# Swapping residues in a nanobody against a Pricia response regulator

The target is a response regulator receiver domain-containing protein from Pricia, or possibly one domain of it: MKYDLIYLVDDFDVVNFLHRILLRKLGLEERAKVFTNPEKALEDIQAHGGEDLRILILLDINMPEMSGFEFLEHMMVGTFSQNIDVIIVTSSVSESDMGLAKEYPRFVRDFVTKPLQINRLRDITKSVDGIEKSNLP

The starting binder is a nanobody (VHH) of 116 residues: QVQLQESGGGLVQPGGSLRLSCAASGDVSSIRAMGWYRQSPGKQRELVATITRRGGTFHVYSVKGRFTISRENAKNAWYLQMNSLKPEDTGVYYCHAYLDSGGTSWGQGTQVTVSS

The two are predicted to dock like this:
């Protein structure tokens, strides 16, 4: 297991709850931080800026006032730690959204549709240390 | 290419206000986001606030409610309004641009001194 903190950022409480249940099943719930407000998530991540932590963010795109793409733009200009991996988790996939996700290669590692599956989350949290495992289903 | 020049720094008493300006020249339309940073003596530069091309803002906790980042499109200028200044706000303030090319640009900095 590689991540010290796992941020769950989605404006729907039920989605964050379901993701917490998946993390519990993987023994990772104690590392989870839940935010329905992306600005508060950025504040919390910034507060860890002096620490050598590996951070995973499960980030929704469609959020009021600050979209997931705006969240990423703030991260790109604001010298956030390079020890952060972002997985975009969204209810729908469009070619434009997939194209926009490619504009943030410093942080974005994958683009996944809801509902997030436990095997996919296991692979995300396991694969941080190894690239030799190409066990895609 | 983008060049950035800060202005508006100075000496101010605690509780006072300053407005910093960042004037951009060159390929200004390539700026995707702008940030203000500060550097206290002997410390690393730290983020203060950011604003995206679409106008969304983010302020770090220590300045939230006291500082406001803004943009004036007609002048290719960005601002940091700093109210209720404290001695710990002392430092050199820089503007920092993130560009469409993926590159960045830094200004030269402006000194802000808050002295009791």
């Amino acid at each position: 297991m590689k991540y010290d903190l796992i941020y769950l950022v989605d404006d729907f409480d039920v989605v964050n709850f379901l993701h917490r249940i998946l993390l519990r099943k993987l023994g990772l719930e104690e590392r989870a931080k839940v935010f329905t407000n992306p600005e508060k998530a950025l504040e919390d991540i910034q507060a860890h800026g002096g620490e050598d932590l590996r951070i995973l963010i499960l980030l929704d795109i469609n959020m009021p006032e600050m979209s997931g793409f705006e969240f990423l733009e703030h991260m790109m200009v604001g010298t956030f730690s390079q020890n952060i991996d972002v997985i975009i988790v969204t209810s729908s996939v469009s070619e434009s959204d997939m194209g926009l996700a490619k504009e943030y290669p410093r942080f974005v590692r994958d683009f996944v549709t809801k509902p997030l599956q436990i095997n996919r989350l296991r692979d995300i949290t396991k694969s941080v240390d190894g690239i030799e495992k190409s066990n895609l289903p | 290419q983008v060049q950035l020049q800060e202005s508006g720094g100075g000496l101010v008493q605690p509780g006072g206000s300053l407005r910093l300006s960042c004037a951009a020249s060159g390929d200004v339309s390539s700026i995707r986001a702008m940030g203000w940073y500060r550097q206290s003596p002997g410390k690393q530069r730290e983020l203060v606030a950011t604003i995206t091309r679409r106008g969304g803002t983010f302020h770090v906790y220590s300045v939230k409610g006291r500082f406001t980042i803004s943009r004036e499109n007609a002048k290719n200028a960005w601002y940091l309004q700093m109210n209720s200044l404290k001695p710990e706000d002392t430092g050199v303030y820089y503007c920092h641009a993130y560009l469409d090319s993926g590159g960045t640009s830094w200004g030269q900095g402006t000194q802000v001194t808050v002295s009791s």

The site is largely helical and rich in acid, with target Glu39, Glu43, Glu70, Glu73 and Glu103. It also offers His74, nonpolar Leu42, Met76 and Val77, and a loop running from Gly78 to Phe80. The nanobody meets it with framework residues as well as its binding loops, CDR1, CDR2 and CDR3. Numbering runs sequentially along each chain and follows no antibody scheme.

All structures and binding outcomes here come from computation, and none has been measured. Each mutant is made from, and compared with, the working design, meaning the best one so far.

## R32N

Is the nanobody predicted to bind better with R32N? No, worse, so the starting sequence remains the working design.

Binder Arg32, in CDR1, forms salt bridges with target Glu73 and Glu103 and a hydrogen bond to Tyr104. Asparagine is shorter and uncharged, so it probably cannot replace these links. The mutant has no reliable modelled position on the target, leaving its own contacts unknown.

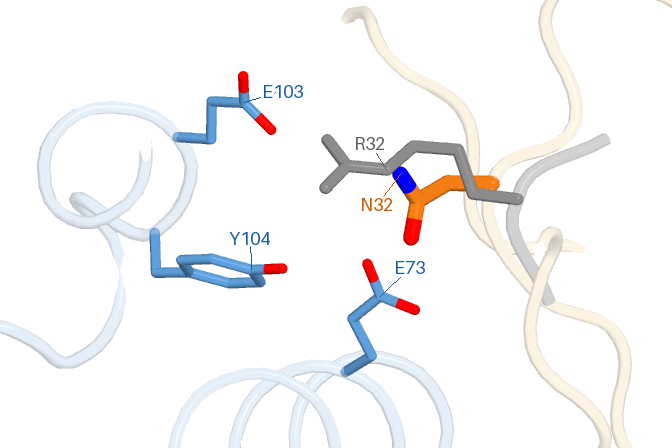
R32N is shown with target Glu73, Glu103 and Tyr104, with the old side chain in gray, the new one in orange and target residues in blue. Each close-up shows one of several predicted models, with close polar atoms joined by dashes; the text goes by what most predictions agree on, which may be fewer bonds.

## G56K

Does G56K bring stronger predicted binding than the working design has? No, modelled binding weakens, and the swap is dropped.

Binder Gly56, in CDR2, only grazes target Glu70 and His74. A positive lysine might seem suited to a nearby glutamate, but the mutant cannot be placed with confidence. Its long side chain may simply need more room than this spot allows.

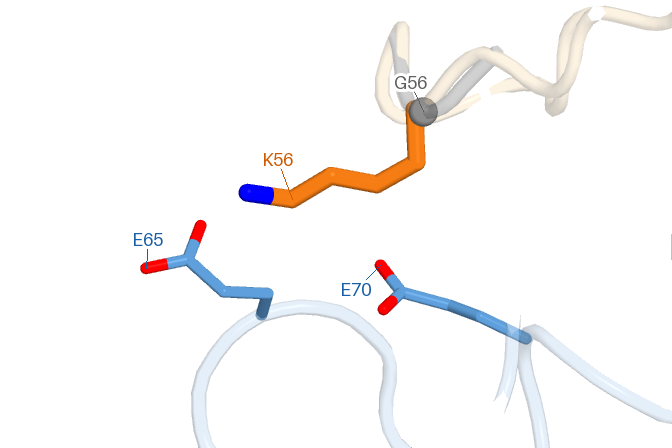
G56K is shown with target Glu65 and Glu70.

## S101G

Does S101G loosen the nanobody's expected hold on the target? No, the predicted hold becomes firmer, and this mutant becomes the working design.

Binder position 101 lies in CDR3, and neither serine nor glycine keeps a lasting contact with the target. The contacts therefore do not explain the gain, though glycine's flexible backbone might help the loop settle.

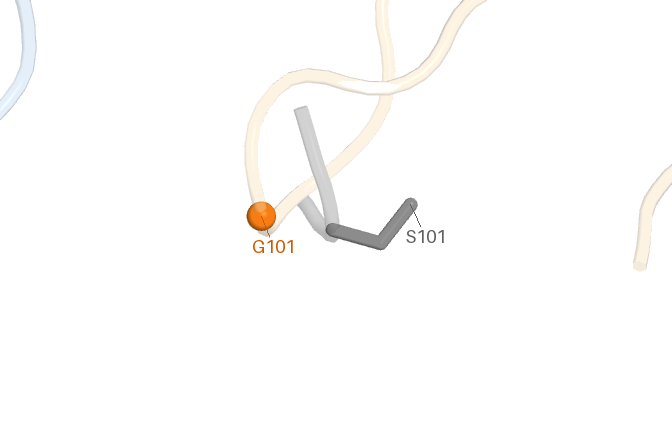
S101G is shown with no target residue near enough to draw.

## R32H

Does R32H improve computed binding? No, it makes the prediction far worse, and Arg32 stays.

The swap removes the arginine that pairs with target Glu73 and Glu103, and no dependable pose emerges. Histidine, like asparagine, is shorter than arginine, and it is mostly uncharged at neutral pH. Both mutants suggest that this acidic patch calls for reach and positive charge.

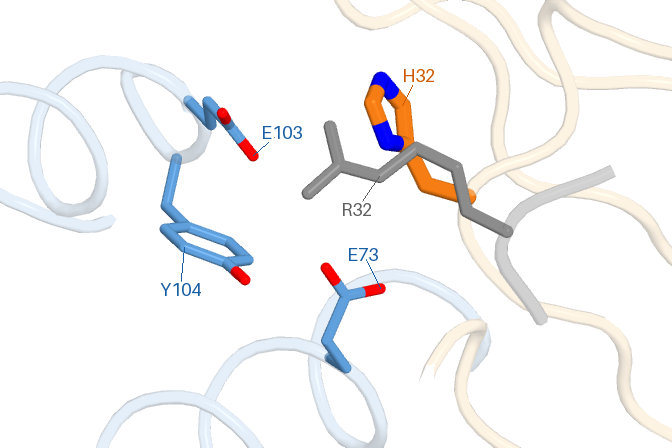
R32H is shown with target Glu73, Glu103 and Tyr104.

## T50L

Is the nanobody expected to bind better with T50L? No, far worse, so the swap is set aside.

Binder Thr50, in CDR2, hydrogen-bonds to target His74 and rests against Val77. Leucine could suit a valine neighbour, but it is larger and has no hydroxyl. The mutant's placement is uncertain, so crowding and the lost bond are only likely causes.

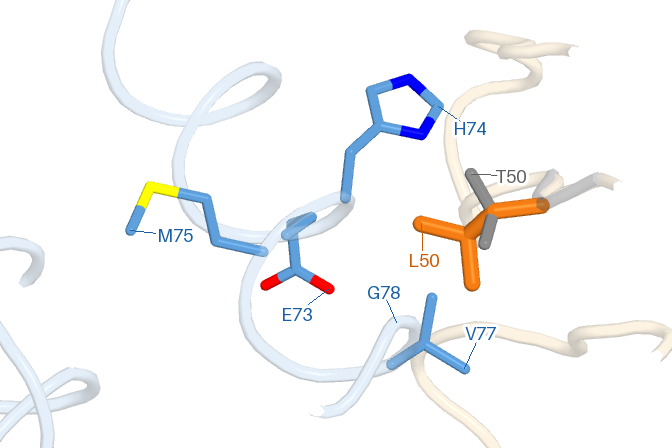
T50L is laid onto the earlier design's pose, with target Glu73, His74, Met75, Val77 and Gly78.

## T50Y

Does T50Y strengthen modelled binding? No, predicted binding weakens sharply, and Thr50 is kept.

Tyrosine does have a hydroxyl, but at the far end of a large ring, where it probably cannot reproduce threonine's bond to target His74 or its fit against Val77. No convincing bound arrangement is found.

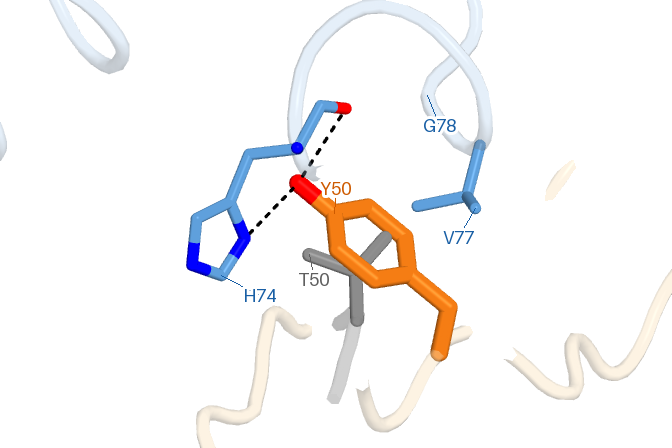
T50Y is shown with target His74, Val77 and Gly78.

## F58Y

Does F58Y reduce the predicted hold on the target? Yes, greatly, and the working design is unchanged.

Binder Phe58, in CDR2, lies against target Leu42, Glu43 and His74. Tyrosine adds only a hydroxyl, yet the mutant has no trustworthy pose. The ring may sit so snugly that an extra polar group clashes or is buried without a partner.

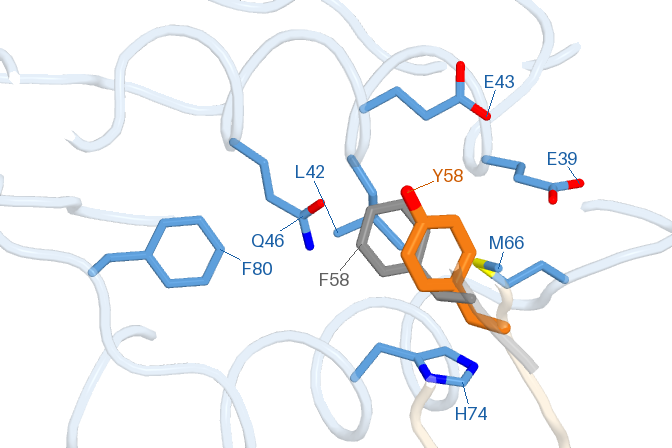
F58Y is shown with target Glu39, Leu42, Glu43, Gln46, Met66, His74 and Phe80.

## T50H

Does T50H improve predicted binding? No, it comes out far worse, and Thr50 again stays.

Histidine can form hydrogen bonds, but no reliable structure shows it taking over threonine's contacts with target His74 and Val77. Leucine, tyrosine and histidine differ in chemistry and are all larger than threonine, which points to size as the shared problem.

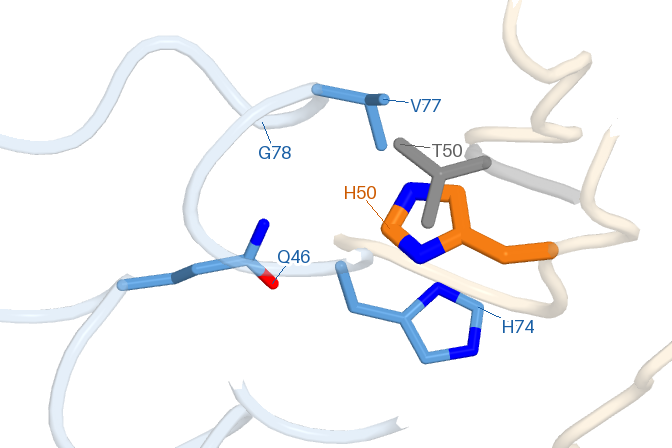
T50H is shown with target Gln46, His74, Val77 and Gly78.

## M34T

Does the modelled nanobody bind better with M34T? No, about the same, so Met34 is retained.

In CDR1, binder Met34 only brushes target Val77, and threonine does likewise. The position seems to contribute little directly, which would explain why a smaller, more polar residue is tolerated.

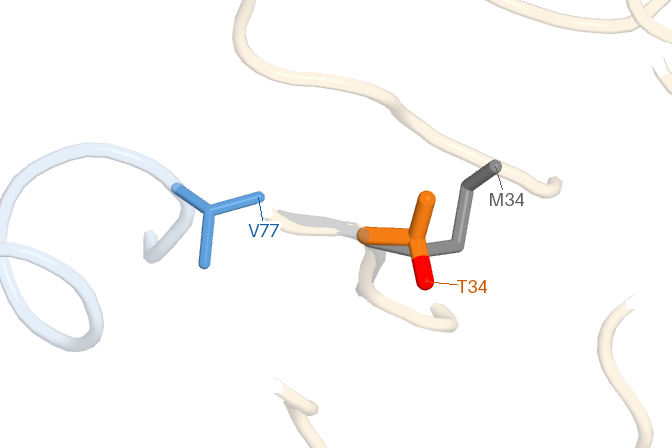
M34T is shown with target Val77.

## T52V

Does T52V bring stronger computed binding? No, the prediction roughly matches the working design, which keeps Thr52.

Binder Thr52, in CDR2, sits against target Glu73 and His74, and valine preserves that packing. The residues have nearly the same branched shape, with a methyl replacing the hydroxyl. In this design, shape appears to matter more here than polarity.

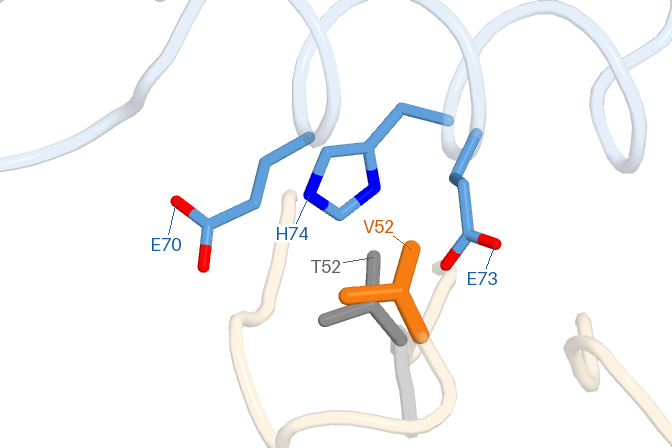
T52V is shown with target Glu70, Glu73 and His74.

## Y98N

Does Y98N weaken the expected grip on the target? Yes, by a wide margin, and the swap is discarded.

Binder Tyr98, in CDR3, presses against target Met76 and Val77. Small, polar asparagine probably covers these nonpolar side chains poorly, although the mutant's position is too uncertain to show new contacts.

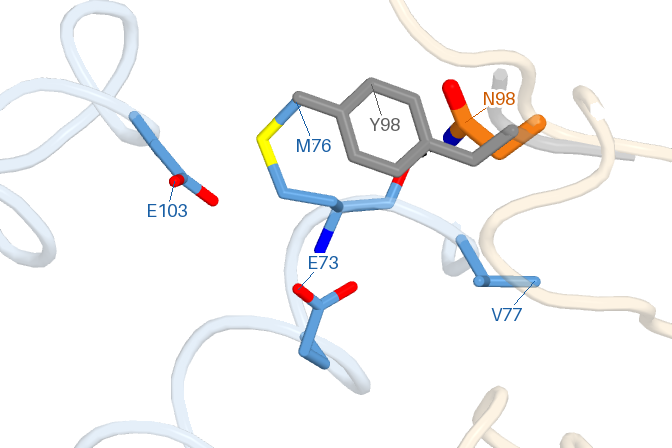
Y98N is shown with target Glu73, Met76, Val77 and Glu103.

## Y98H

Does Y98H improve modelled binding? Yes, and it joins S101G in the working design.

Binder His98 keeps tyrosine's contacts with target Met76 and Val77, and it also touches and hydrogen-bonds to Glu73. Binder Arg32 now nestles against that same glutamate. Taken with the asparagine result, this suggests that the position needs a ring to cover the nonpolar patch and benefits from a ring nitrogen that can reach the acid.

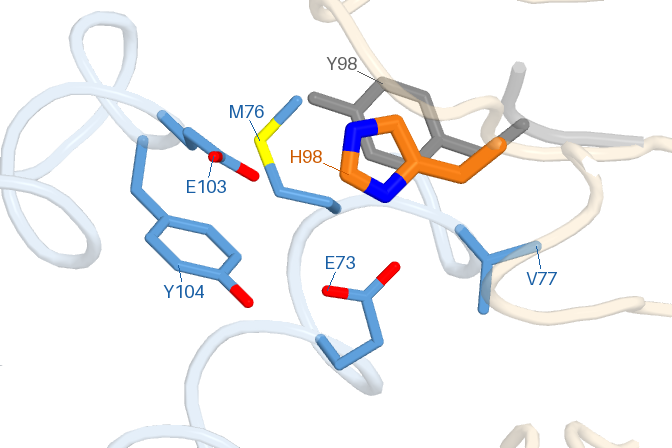
Y98H is shown with target Glu73, Met76, Val77, Glu103 and Tyr104.

## F58H

Is binding predicted to be better with F58H? No, far worse, so Phe58 remains.

In the current working design, binder Phe58 contacts target Glu39, Leu42, Glu43, Gln46 and His74. Histidine offers a smaller, more polar ring and yields no credible pose. Since tyrosine also fares badly, this pocket seems to prefer a wholly nonpolar ring, which can lie against the carbon portions of even polar side chains.

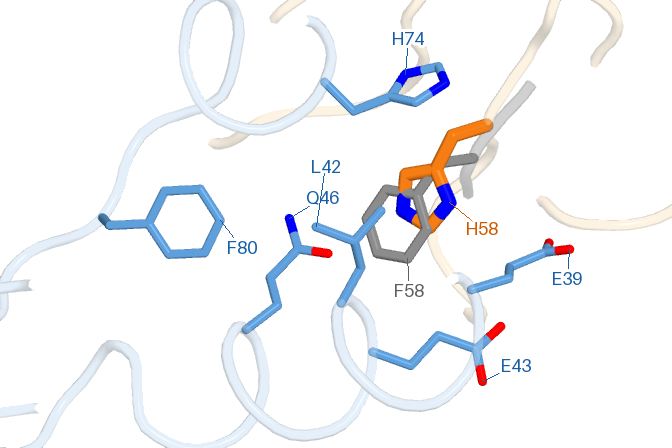
F58H is shown with target Glu39, Leu42, Glu43, Gln46, His74 and Phe80.

## T52R

Does T52R give stronger predicted binding than the working design? No, computed binding is much weaker, and the swap is left behind.

Binder Thr52 now hydrogen-bonds to target Glu70 and fits against Glu70, Glu73 and His74. Arginine would complement those acids in charge, but the mutant finds no well-defined placement. Given that valine was tolerated earlier, bulk is the likelier obstacle.

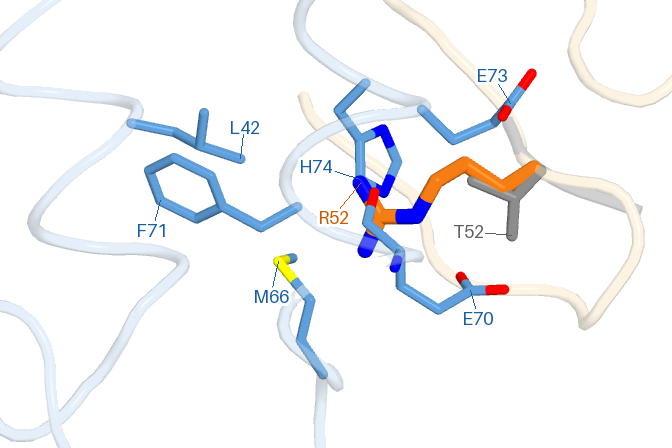
T52R is laid onto the earlier design's pose, with target Leu42, Met66, Glu70, Phe71, Glu73 and His74.

## G56S

Does G56S reduce the modelled hold on the target? No, the predicted hold grows firmer, and the swap is carried forward.

Binder Gly56 only skims target His74 in the working design. Ser56 hydrogen-bonds to His74, with both backbone and side-chain bonding, and leans on Glu70. Unlike lysine, serine seems small enough to fit while supplying a useful polar group.

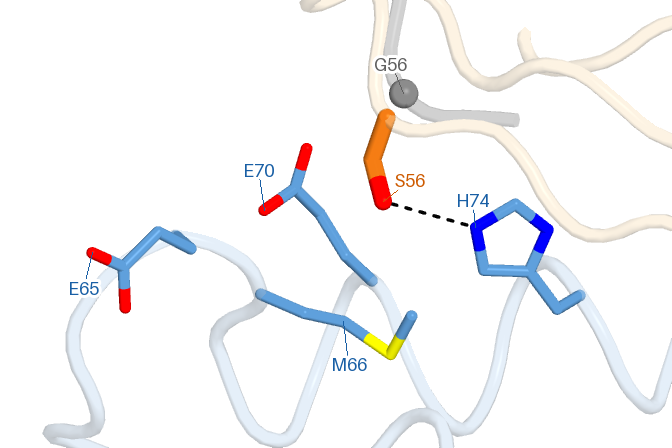
G56S is shown with target Glu65, Met66, Glu70 and His74.

## The final design: Y98H, S101G and G56S

The best design overall carries these three swaps: QVQLQESGGGLVQPGGSLRLSCAASGDVSSIRAMGWYRQSPGKQRELVATITRRGSTFHVYSVKGRFTISRENAKNAWYLQMNSLKPEDTGVYYCHAHLDGGGTSWGQGTQVTVSS

It is predicted to bind far better than the starting nanobody, with moderate confidence in the modelled interface.

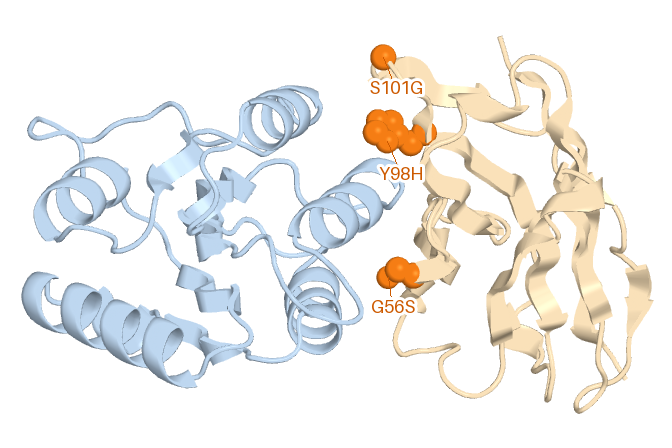
The whole final complex is shown with the target in pale blue, the binder in pale orange and the side chains that differ from the start as orange spheres.

## What this target wants from a binder

The predictions favor a close fit around target Glu70, Glu73, His74 and Val77, made largely by compact CDR2 residues. Binder Thr50 and Ser56 supply hydrogen bonds to target His74, while position 52 suits a small branched side chain, either threonine or, where tested, valine.

They also favor a long, positive arginine at binder position 32 for target Glu73 and Glu103, and a nonpolar phenylalanine at 58 beside target Leu42 and Phe80. At binder position 98, histidine covers target Met76 and Val77 while bonding to Glu73. Glycine is preferred at binder position 101, for reasons the contacts do not reveal.

Other binder residues contribute in the model but are untested. Tyr37 and His96 bond to the target backbone around Val77, Arg54 pairs with target Glu70, and Lys64 pairs with target Glu39 and Glu43.

The predictions argue against bulk at binder positions 50, 52 and 56, polar rings at 58, shorter neutral residues at 32 and loss of the ring at 98. Even on this acidic surface, they appear to favor positive charge only where the side chain has room.